Q: The target is a family 3 solute-binding protein from Alphaproteobacteria: MALAPARADDSFKRVIDQKTLTIGVALNPPWILKNADGKFAGYDIDLTSAMASDLGVDLKVVEVPWNDLKPRLLKGDFDLIASGYASTPERARDVVFSNPTGTADIRMVAATAGLGKKPGKVLKAPGYKIAVLSNSTDEAAAREAFPKATIMTFDSTAGVLAAVIGGDAQAMVATSPTPQMAARLYDAKLRMIGGPLLRTPEAFAMRPDDIRLIQYVNNWIVARTVDGTIPGFRRYWFDGFKWMSRLDNASKPEAAKPKQ

The starting binder is a nanobody: DVQLVESGGGLVQPGGSLRLSCAASGFTISSALMGWFRQAPGKEREFIGSIYWSDGTTFYAVSEKGRFTISRDNSKNTLYLQMNSLRPEDTAVYYCAALRIERGRFVVYWGQGTLVTVSS

The two are predicted to dock like this:
């Protein structure tokens, strides 16, 4: 019989001893994005960097596809999910959420073509195609609101946007600010439909047995909310799109070919 | 081809005013989220303000509130920055930016910039 090694019972002790806080992320602007130099930025990067600094540790970022966030957290590949991750009762069966770091609306954007005079009738018809982020509150909200629709799932917010803009899906259900931006940027082709389908809190997600880490993170969020640190980060990332200077500079691509 | 071309920069005295223009081609500016930024020598690029939504809702950096005004003329496909009560610390290269979605990703286009010098 092989002796089991000492169990790693709480990630907080490991974070302190190894001087590293490790977060799992998927690209989800403005919570998580990559700068042009390849470094991560975003609201959740600012929060977790400030937390790591307060702990006196380094921040390590592990990028995974959206669908890998929960299974990789539970596997132990990182200490917390920090990716604009909605806190829901369903997810809370498997993971523990921190106190909220913010809230967001879930909204629908639809292609204007084919809606006609009775958009409610079209939206509820069998076979109407709605793109959503897979295993997300967007998916749950879409399935609840449109039970007869064909729900197309994608592993990234980029995939969802590409599907509705390109016409593979007739609509998307997504978390603010993405649907507002898509409708604004493609107002000849897309429009916002109705009000919020759901409003959800965002939070960090952790393994259920990491009790000390959970308690620290919650106390940290309270303290940094009261002293204005978190509200200041929220204003930067969600007001005025100041973060657009962090995005890839599309002005550098090779000159476009002449019209074909 | 998406292009942004800033103009209207130059030398101005403290307390003076200047209007910058950003002519856009290759897209319709009402279909983009447009912003103004500036970069002083040795400093990071700094947000000034943005204009978004179809109603032209604007947002400004707190430090610039009341001095700068962003507007656009959709018929000329041109974004404007009106700068009043200029100070020497406003000396910078001023850039316009357009946020777009391409192939499902947010991307930004920049102009080449126009220099504003505020000097007595």
């Amino acid at each position: 019989m092989a002796l089991a090694p000492a169990r790693a019972d709480d990630s907080f002790k490991r974070v302190i001893d190894q001087k590293t806080l490790t977060i799992g992320v998927a690209l989800n602007p403005p919570w998580i994005l990559k700068n042009a130099d390849g470094k991560f930025a975003g609201y959740d990067i600012d929060l977790t960097s400030a937390m790591a600094s307060d702990l006196g540790v380094d921040l390590k970022v592990v990028e995974v596809p959206w669908n890998d966030l929960k299974p990789r957290l539970l596997k132990g590949d990182f200490d917390l999910i920090a990716s604009g991750y909605a806190s829901t009762p369903e997810r809370a069966r498997d993971v523990v959420f921190s106190n909220p770091t913010g809230t967001a609306d879930i909204r629908m954007v639809a292609a204007t073509a084919g809606l006609g005079k009775k958009p409610g009738k079209v939206l509820k018809a069998p076979g109407y195609k709605i793109a959503v982020l897979s295993n997300s509150t967007d998916e749950a909200a879409a399935r609840e609101a449109f039970p007869k629709a064909t729900i197309m799932t994608f592993d990234s917010t980029a995939g969802v946007l590409a599907a509705v803009i390109g016409g593979d899906a007739q609509a998307m259900v997504a978390t603010s600010p993405t649907p507002q931006m898509a409708a604004r940027l493609y107002d000849a082709k897309l429009r916002m439909i109705g009000g919020p389908l759901l409003r959800t809190p965002e939070a960090f997600a952790m393994r259920p047995d990491d009790i000390r880490l959970i308690q620290y993170v919650n106390n940290w969020i309270v303290a940094r909310t009261v002293d204005g640190t978190i509200p200041g980060f929220r204003r930067y990332w969600f007001d005025g799109f100041k973060w657009m200077s962090r995005l890839d500079n599309a002005s550098k691509p090779e000159a476009a070919k002449p019209k074909q | 081809d998406v292009q942004l071309v800033e103009s209207g920069g130059g030398l101005v005295q403290p307390g003076g005013s200047l209007r910058l223009s950003c002519a856009a081609s290759g897209f319709t500016i009402s279909s983009a989220l447009m912003g103004w930024f500036r970069q002083a020598p040795g400093k990071e690029r700094e947000f000034i303000g943005s204009i978004y939504w179809s109603d032209g809702t604007t947002f400004y950096a707190v430090s610039e509130k009341g001095r700068f005004t962003i507007s656009r003329d959709n018929s000329k496909n041109t974004l404007y920055l009106q700068m009043n009560s200029l100070r020497p610390e406003d000396t910078a290269v001023y850039y316009c930016a357009a946020l777009r979605i391409e192939r499902g990703r947010f991307v930004v286009y920049w102009g080449q910039g126009t220099l504003v010098t505020v000097s007595s």

How does it sit?

A: All structures and outcomes here are computed, not measured. Numbering runs sequentially along each chain, without an antibody scheme.

The binder's CDR1, CDR2 and framework gather around target residues Asp239 to Ser245. In CDR3, Ile101 reaches a hydrophobic patch around target Leu161 and Leu185, while Val108 pairs its backbone with the target loop at Asp248 and Ala250.

Q: What about serine 30 to glycine with valine 108 to leucine?

A: Ser30 in CDR1 grazes target Arg184 and Asp187, and Val108 rests on target Leu247. Predicted binding is reduced. The candidate has no reliable placement, so contacts cannot show which edit is responsible.

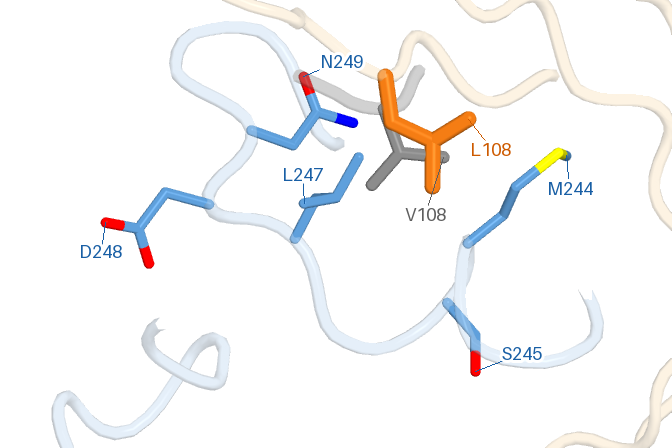
Valine 108 to leucine near target Met244, Leu247 and Asp248, with the old side chain gray, the new one orange and target residues blue. Only one of the repeated predictions is pictured each time, with dashes for its possible hydrogen bonds; the description keeps to bonds found in a majority of the models.

Q: And valine 108 to histidine alone, beside the same target Leu247?

A: This is expected to be a weaker binder. Its position on the target is uncertain too, but a larger side chain may crowd the backbone pairing.

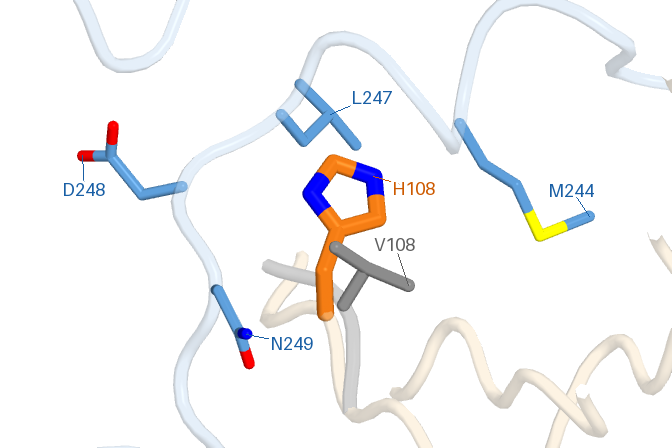
Valine 108 to histidine, overlaid on the baseline pose, near target Met244, Leu247 and Asp248.

Q: How does tyrosine 52 to phenylalanine fare?

A: Tyr52 in CDR2 lies against target Phe241. Predicted binding is essentially unchanged, so the baseline stays. Phenylalanine keeps that contact and adds target Arg184, suggesting the hydroxyl contributes little.

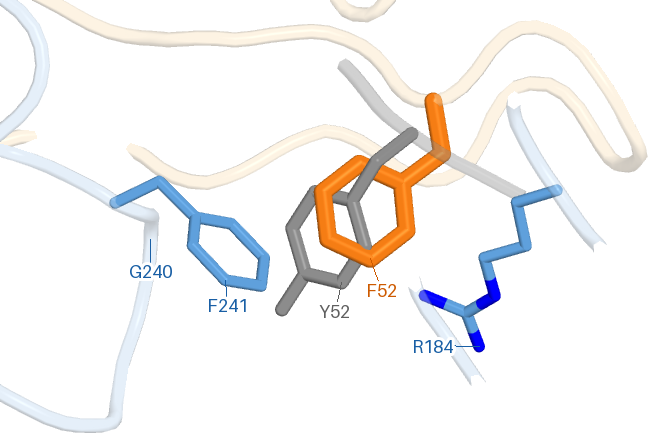
Tyrosine 52 to phenylalanine near target Arg184, Gly240 and Phe241.

Q: What does glycine 35 to methionine do?

A: Gly35 in CDR1 just brushes target Met244. The edit is predicted to destabilize the complex. No dependable pose emerges, though a long side chain might take space that target Met244 needs.

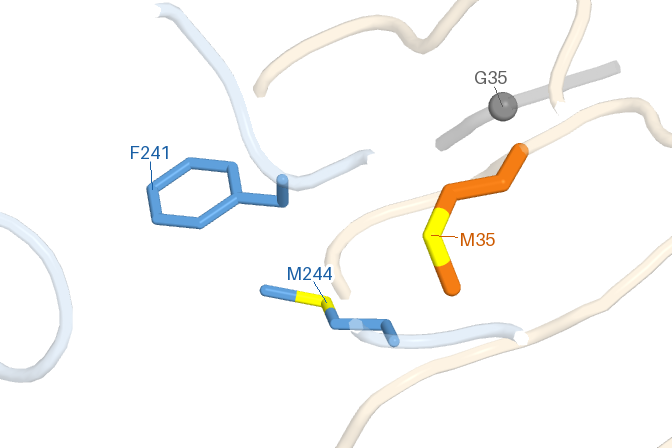
Glycine 35 to methionine near target Phe241 and Met244.

Q: And leucine 33 to isoleucine?

A: Leu33 in CDR1 sits against target Phe241 and Met244. This edit is predicted to boost binding greatly, and the candidate becomes the baseline.

Ile33 keeps target Phe241 and trades Met244 for Leu185. Binder Leu99 gains target Phe241 and Trp243, and binder Phe106 also reaches Trp243. Some contacts go, including binder Val108's backbone hydrogen bond to target Asp248. Branching nearer the backbone probably lets the neighboring hydrophobic side chains settle together better.

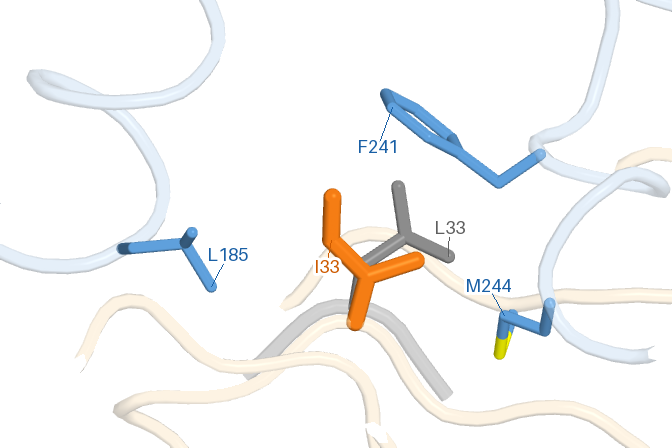
Leucine 33 to isoleucine near target Leu185, Phe241 and Met244.

Q: What about alanine 98 to arginine?

A: Ala98 in CDR3 lightly touches target Met244. Predicted binding is sharply reduced. Arg98 finds no lasting partner, and binder Trp110 loses a backbone hydrogen bond to target Asn249. A long, charged residue probably fits poorly at the base of this loop.

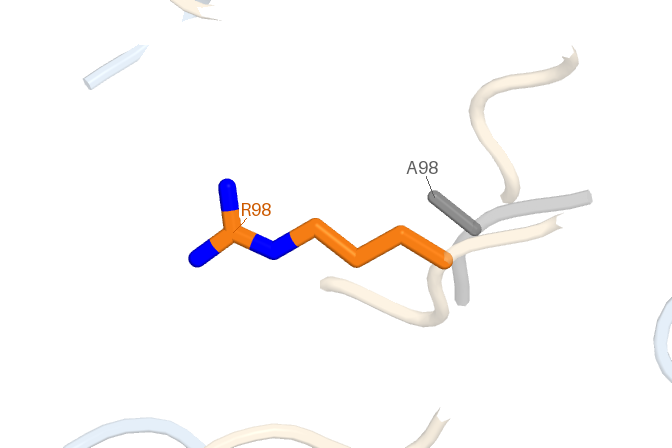
Alanine 98 to arginine, with no target residue near enough to draw.

Q: And next door, alanine 97 to lysine?

A: Ala97 also skims target Met244. The candidate is expected to be a much weaker binder. It cannot be placed reliably, so trouble from added bulk and charge is only an inference.

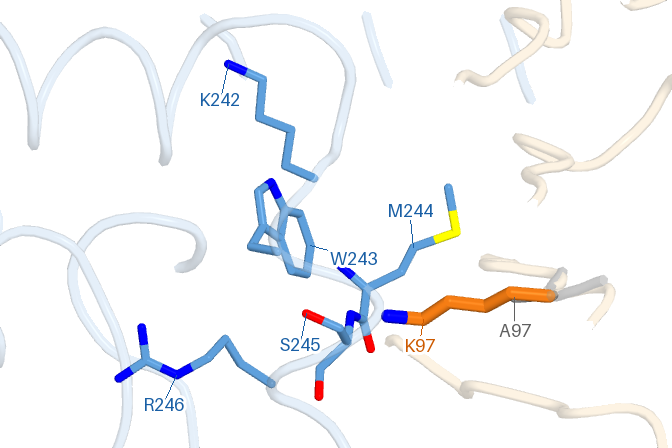
Alanine 97 to lysine, overlaid on the baseline pose, near target Lys242 through Arg246.

Q: What happens with leucine 99 to alanine?

A: Leu99 in CDR3 nestles against target Phe241, Trp243 and Met244. The edit is predicted to destabilize the complex severely. Both Ala99 and binder Phe106 lose target Trp243, although binder Arg105 gains a salt bridge to target Asp248. Alanine probably leaves a hydrophobic gap that the bridge cannot offset.

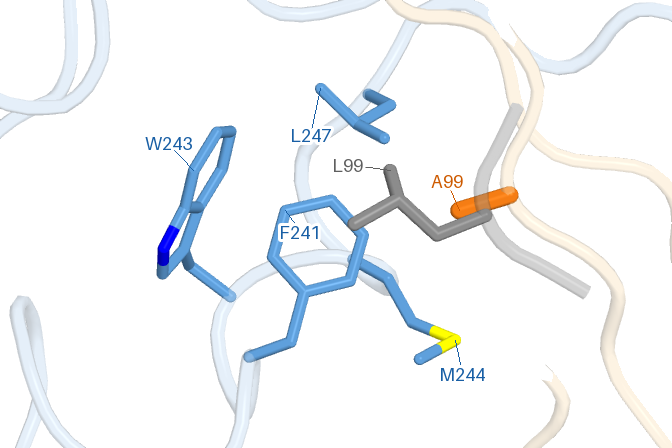
Leucine 99 to alanine near target Phe241, Trp243 and Met244.

Q: How about isoleucine 101 to leucine?

A: Ile101 contacts target Leu161, Ile165, Ala182 and Leu185, and its backbone hydrogen-bonds to Tyr186. The swap is predicted to diminish binding. Leu101 keeps that bond and now leans on target Tyr186, but loses Ile165. The patch seems to distinguish shapes even at equal size.

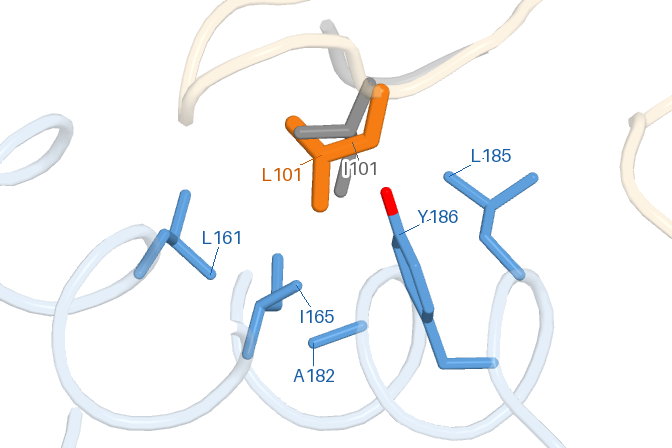
Isoleucine 101 to leucine near target Leu161, Ile165, Leu185 and Tyr186.

Q: What if leucine 99 to alanine comes with arginine 100 to lysine?

A: Leu99 meets target Phe241, Trp243 and Met244, while Arg100 only grazes target Leu185. A far weaker binder is expected. Lys100 grazes the same residue, and Ala99 again loses target Trp243. Since the alanine alone has a similar effect, it is the likely cause.

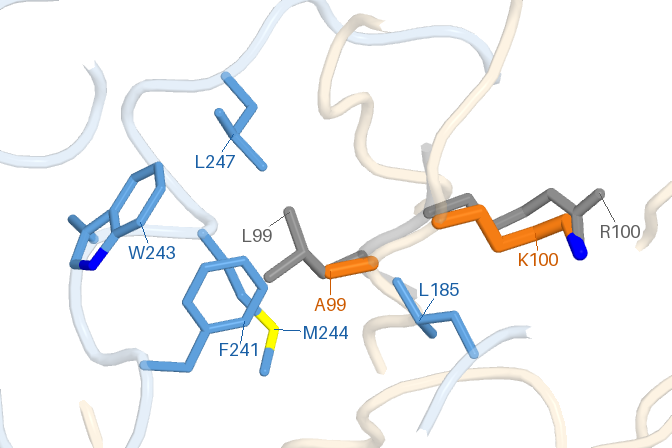
Leucine 99 to alanine and arginine 100 to lysine near target Leu185, Phe241, Trp243 and Met244.

Q: And tryptophan 53 to glycine with valine 108 to serine?

A: Trp53 in CDR2 lies on target Arg184. Val108 now touches target Met244 and Leu247 and pairs its backbone with Ala250. Predicted binding is improved, and both edits join the baseline.

Ser108 keeps the pairing and adds hydrogen bonds to the target backbone at Met244, Leu247 and Asp248. Gly53 hardly reaches target Arg184, but binder Ser54 settles against it. A small hydroxyl side chain plausibly suits the exposed target backbone, though neither edit can be credited alone.

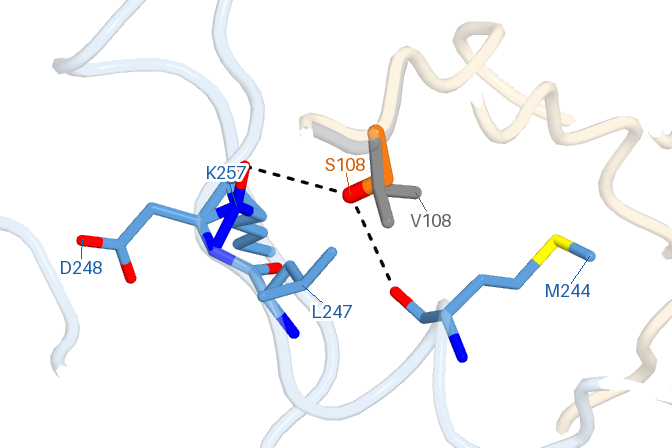
Valine 108 to serine near target Met244, Leu247 and Asp248.

Q: What about isoleucine 29 to valine with arginine 103 to lysine?

A: Ile29 in CDR1 has no persistent target contact, and Arg103 in CDR3 brushes target Ala158 and Ala162. Predicted binding is about the same, so neither edit is kept. The replacements behave like the originals, as conservative edits at the periphery often do. Elsewhere, new hydrogen bonds from binder Ser54 to target Asp187 bring no net gain.

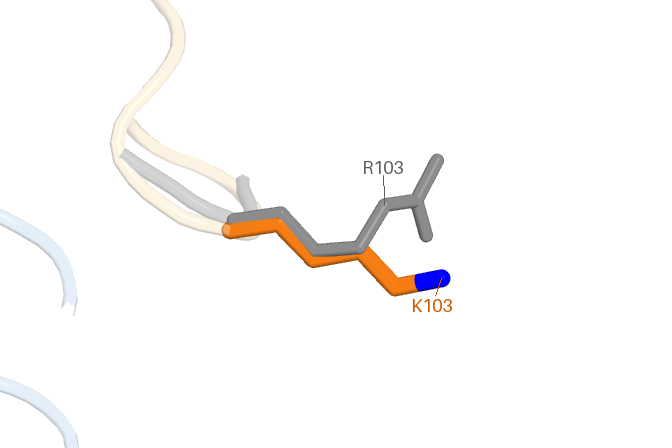
Arginine 103 to lysine, with no target residue within drawing range.

Q: And threonine 57 to aspartate with arginine 103 to lysine?

A: Thr57 in CDR2 has no steady partner, and Arg103 has those same light contacts. Predicted binding is effectively unchanged, and the baseline stands. Asp57 stays unengaged and Lys103 skims only target Ala162, so both probably lie too far out to matter much.

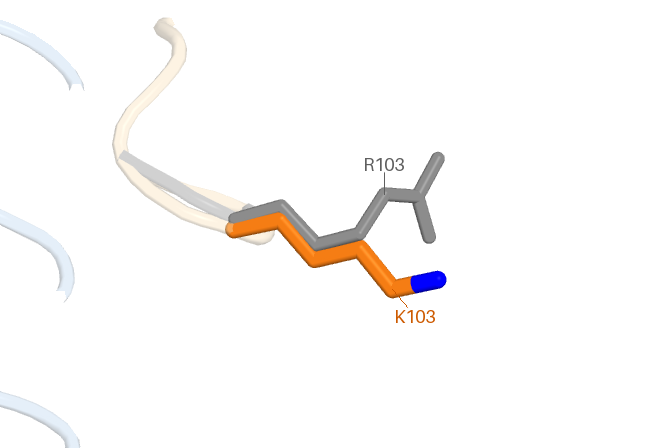
The binder's arginine 103 to lysine edit, drawn without target residues.

Q: How does isoleucine 33 to methionine fare with tyrosine 109 to tryptophan?

A: Ile33 bridges target Leu185 and Phe241, and Tyr109 in CDR3 rests on target Ala250. Together the edits are predicted to diminish binding greatly. Met33 loses target Leu185, while Trp109 retains target Ala250. That points toward position 33, but the larger ring at 109 may also contribute.

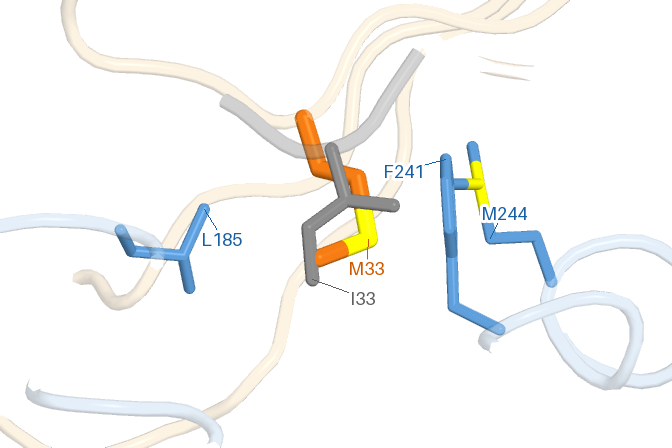
Isoleucine 33 to methionine near target Leu185, Phe241 and Met244.

Q: What about leucine 99 to asparagine, where it meets target Phe241, Trp243 and Met244?

A: Predicted binding is greatly reduced. Asn99 touches target Met244 and Leu247 but loses both aromatic partners. Like alanine, it probably offers too little nonpolar surface.

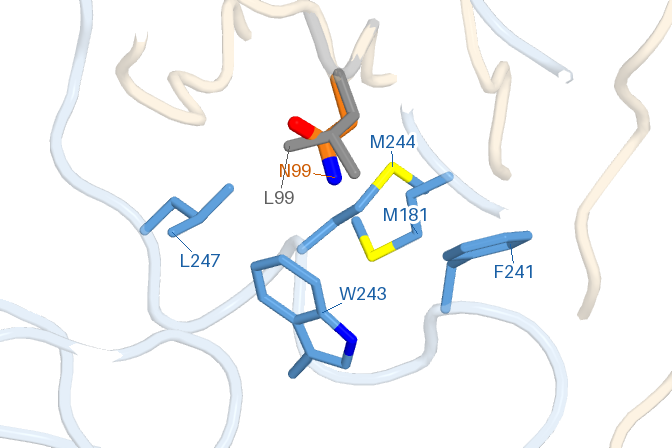
Leucine 99 to asparagine near target Phe241, Trp243, Met244 and Leu247.

Q: And threonine 57 to aspartate with arginine 105 to glutamate?

A: Thr57 has no lasting contact, while Arg105 in CDR3 leans on target Ala158. Predicted binding is roughly unchanged, and the edits are dropped. Asp57 remains free, and Glu105 only grazes that alanine. Even a charge reversal seems tolerable at this edge.

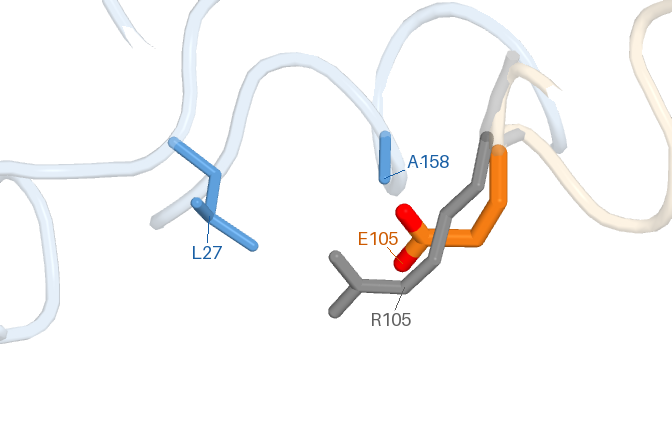
Arginine 105 to glutamate near target Leu27 and Ala158.

Q: Which design comes out best?

A: It carries leucine 33 to isoleucine, tryptophan 53 to glycine and valine 108 to serine. It is expected to be a much stronger binder than the start, and its interface is modelled with confidence.

Its sequence is: DVQLVESGGGLVQPGGSLRLSCAASGFTISSAIMGWFRQAPGKEREFIGSIYGSDGTTFYAVSEKGRFTISRDNSKNTLYLQMNSLRPEDTAVYYCAALRIERGRFVSYWGQGTLVTVSS

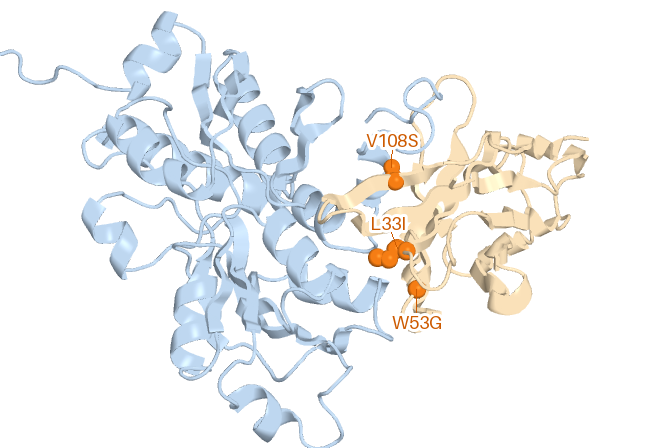
The final complex, with the target pale blue, the binder pale orange and the side chains that differ from the start as orange spheres.

Q: What does this target want from a binder?

A: The predictions favor closely fitted hydrophobic side chains: binder Ile33 between target Leu185 and Phe241, binder Leu99 against target Phe241, Trp243 and Met244, and binder Ile101 by target Ile165, Ala182 and Leu185. Shape matters, since isoleucine outperforms leucine at both 33 and 101. The binder's aromatic Phe37, Phe47, Tyr52, Phe59, Phe106 and Trp110 surround this core, though only position 52 is varied.

At binder position 108 they favor a small serine that hydrogen-bonds to the target backbone, at least alongside glycine at 53. They disfavor larger residues at 108, methionine at 35, long positive side chains at 97 or 98, and a small or polar residue at 99. Peripheral positions 29, 57, 103 and 105 appear to tolerate the edits tried, with no predicted gain.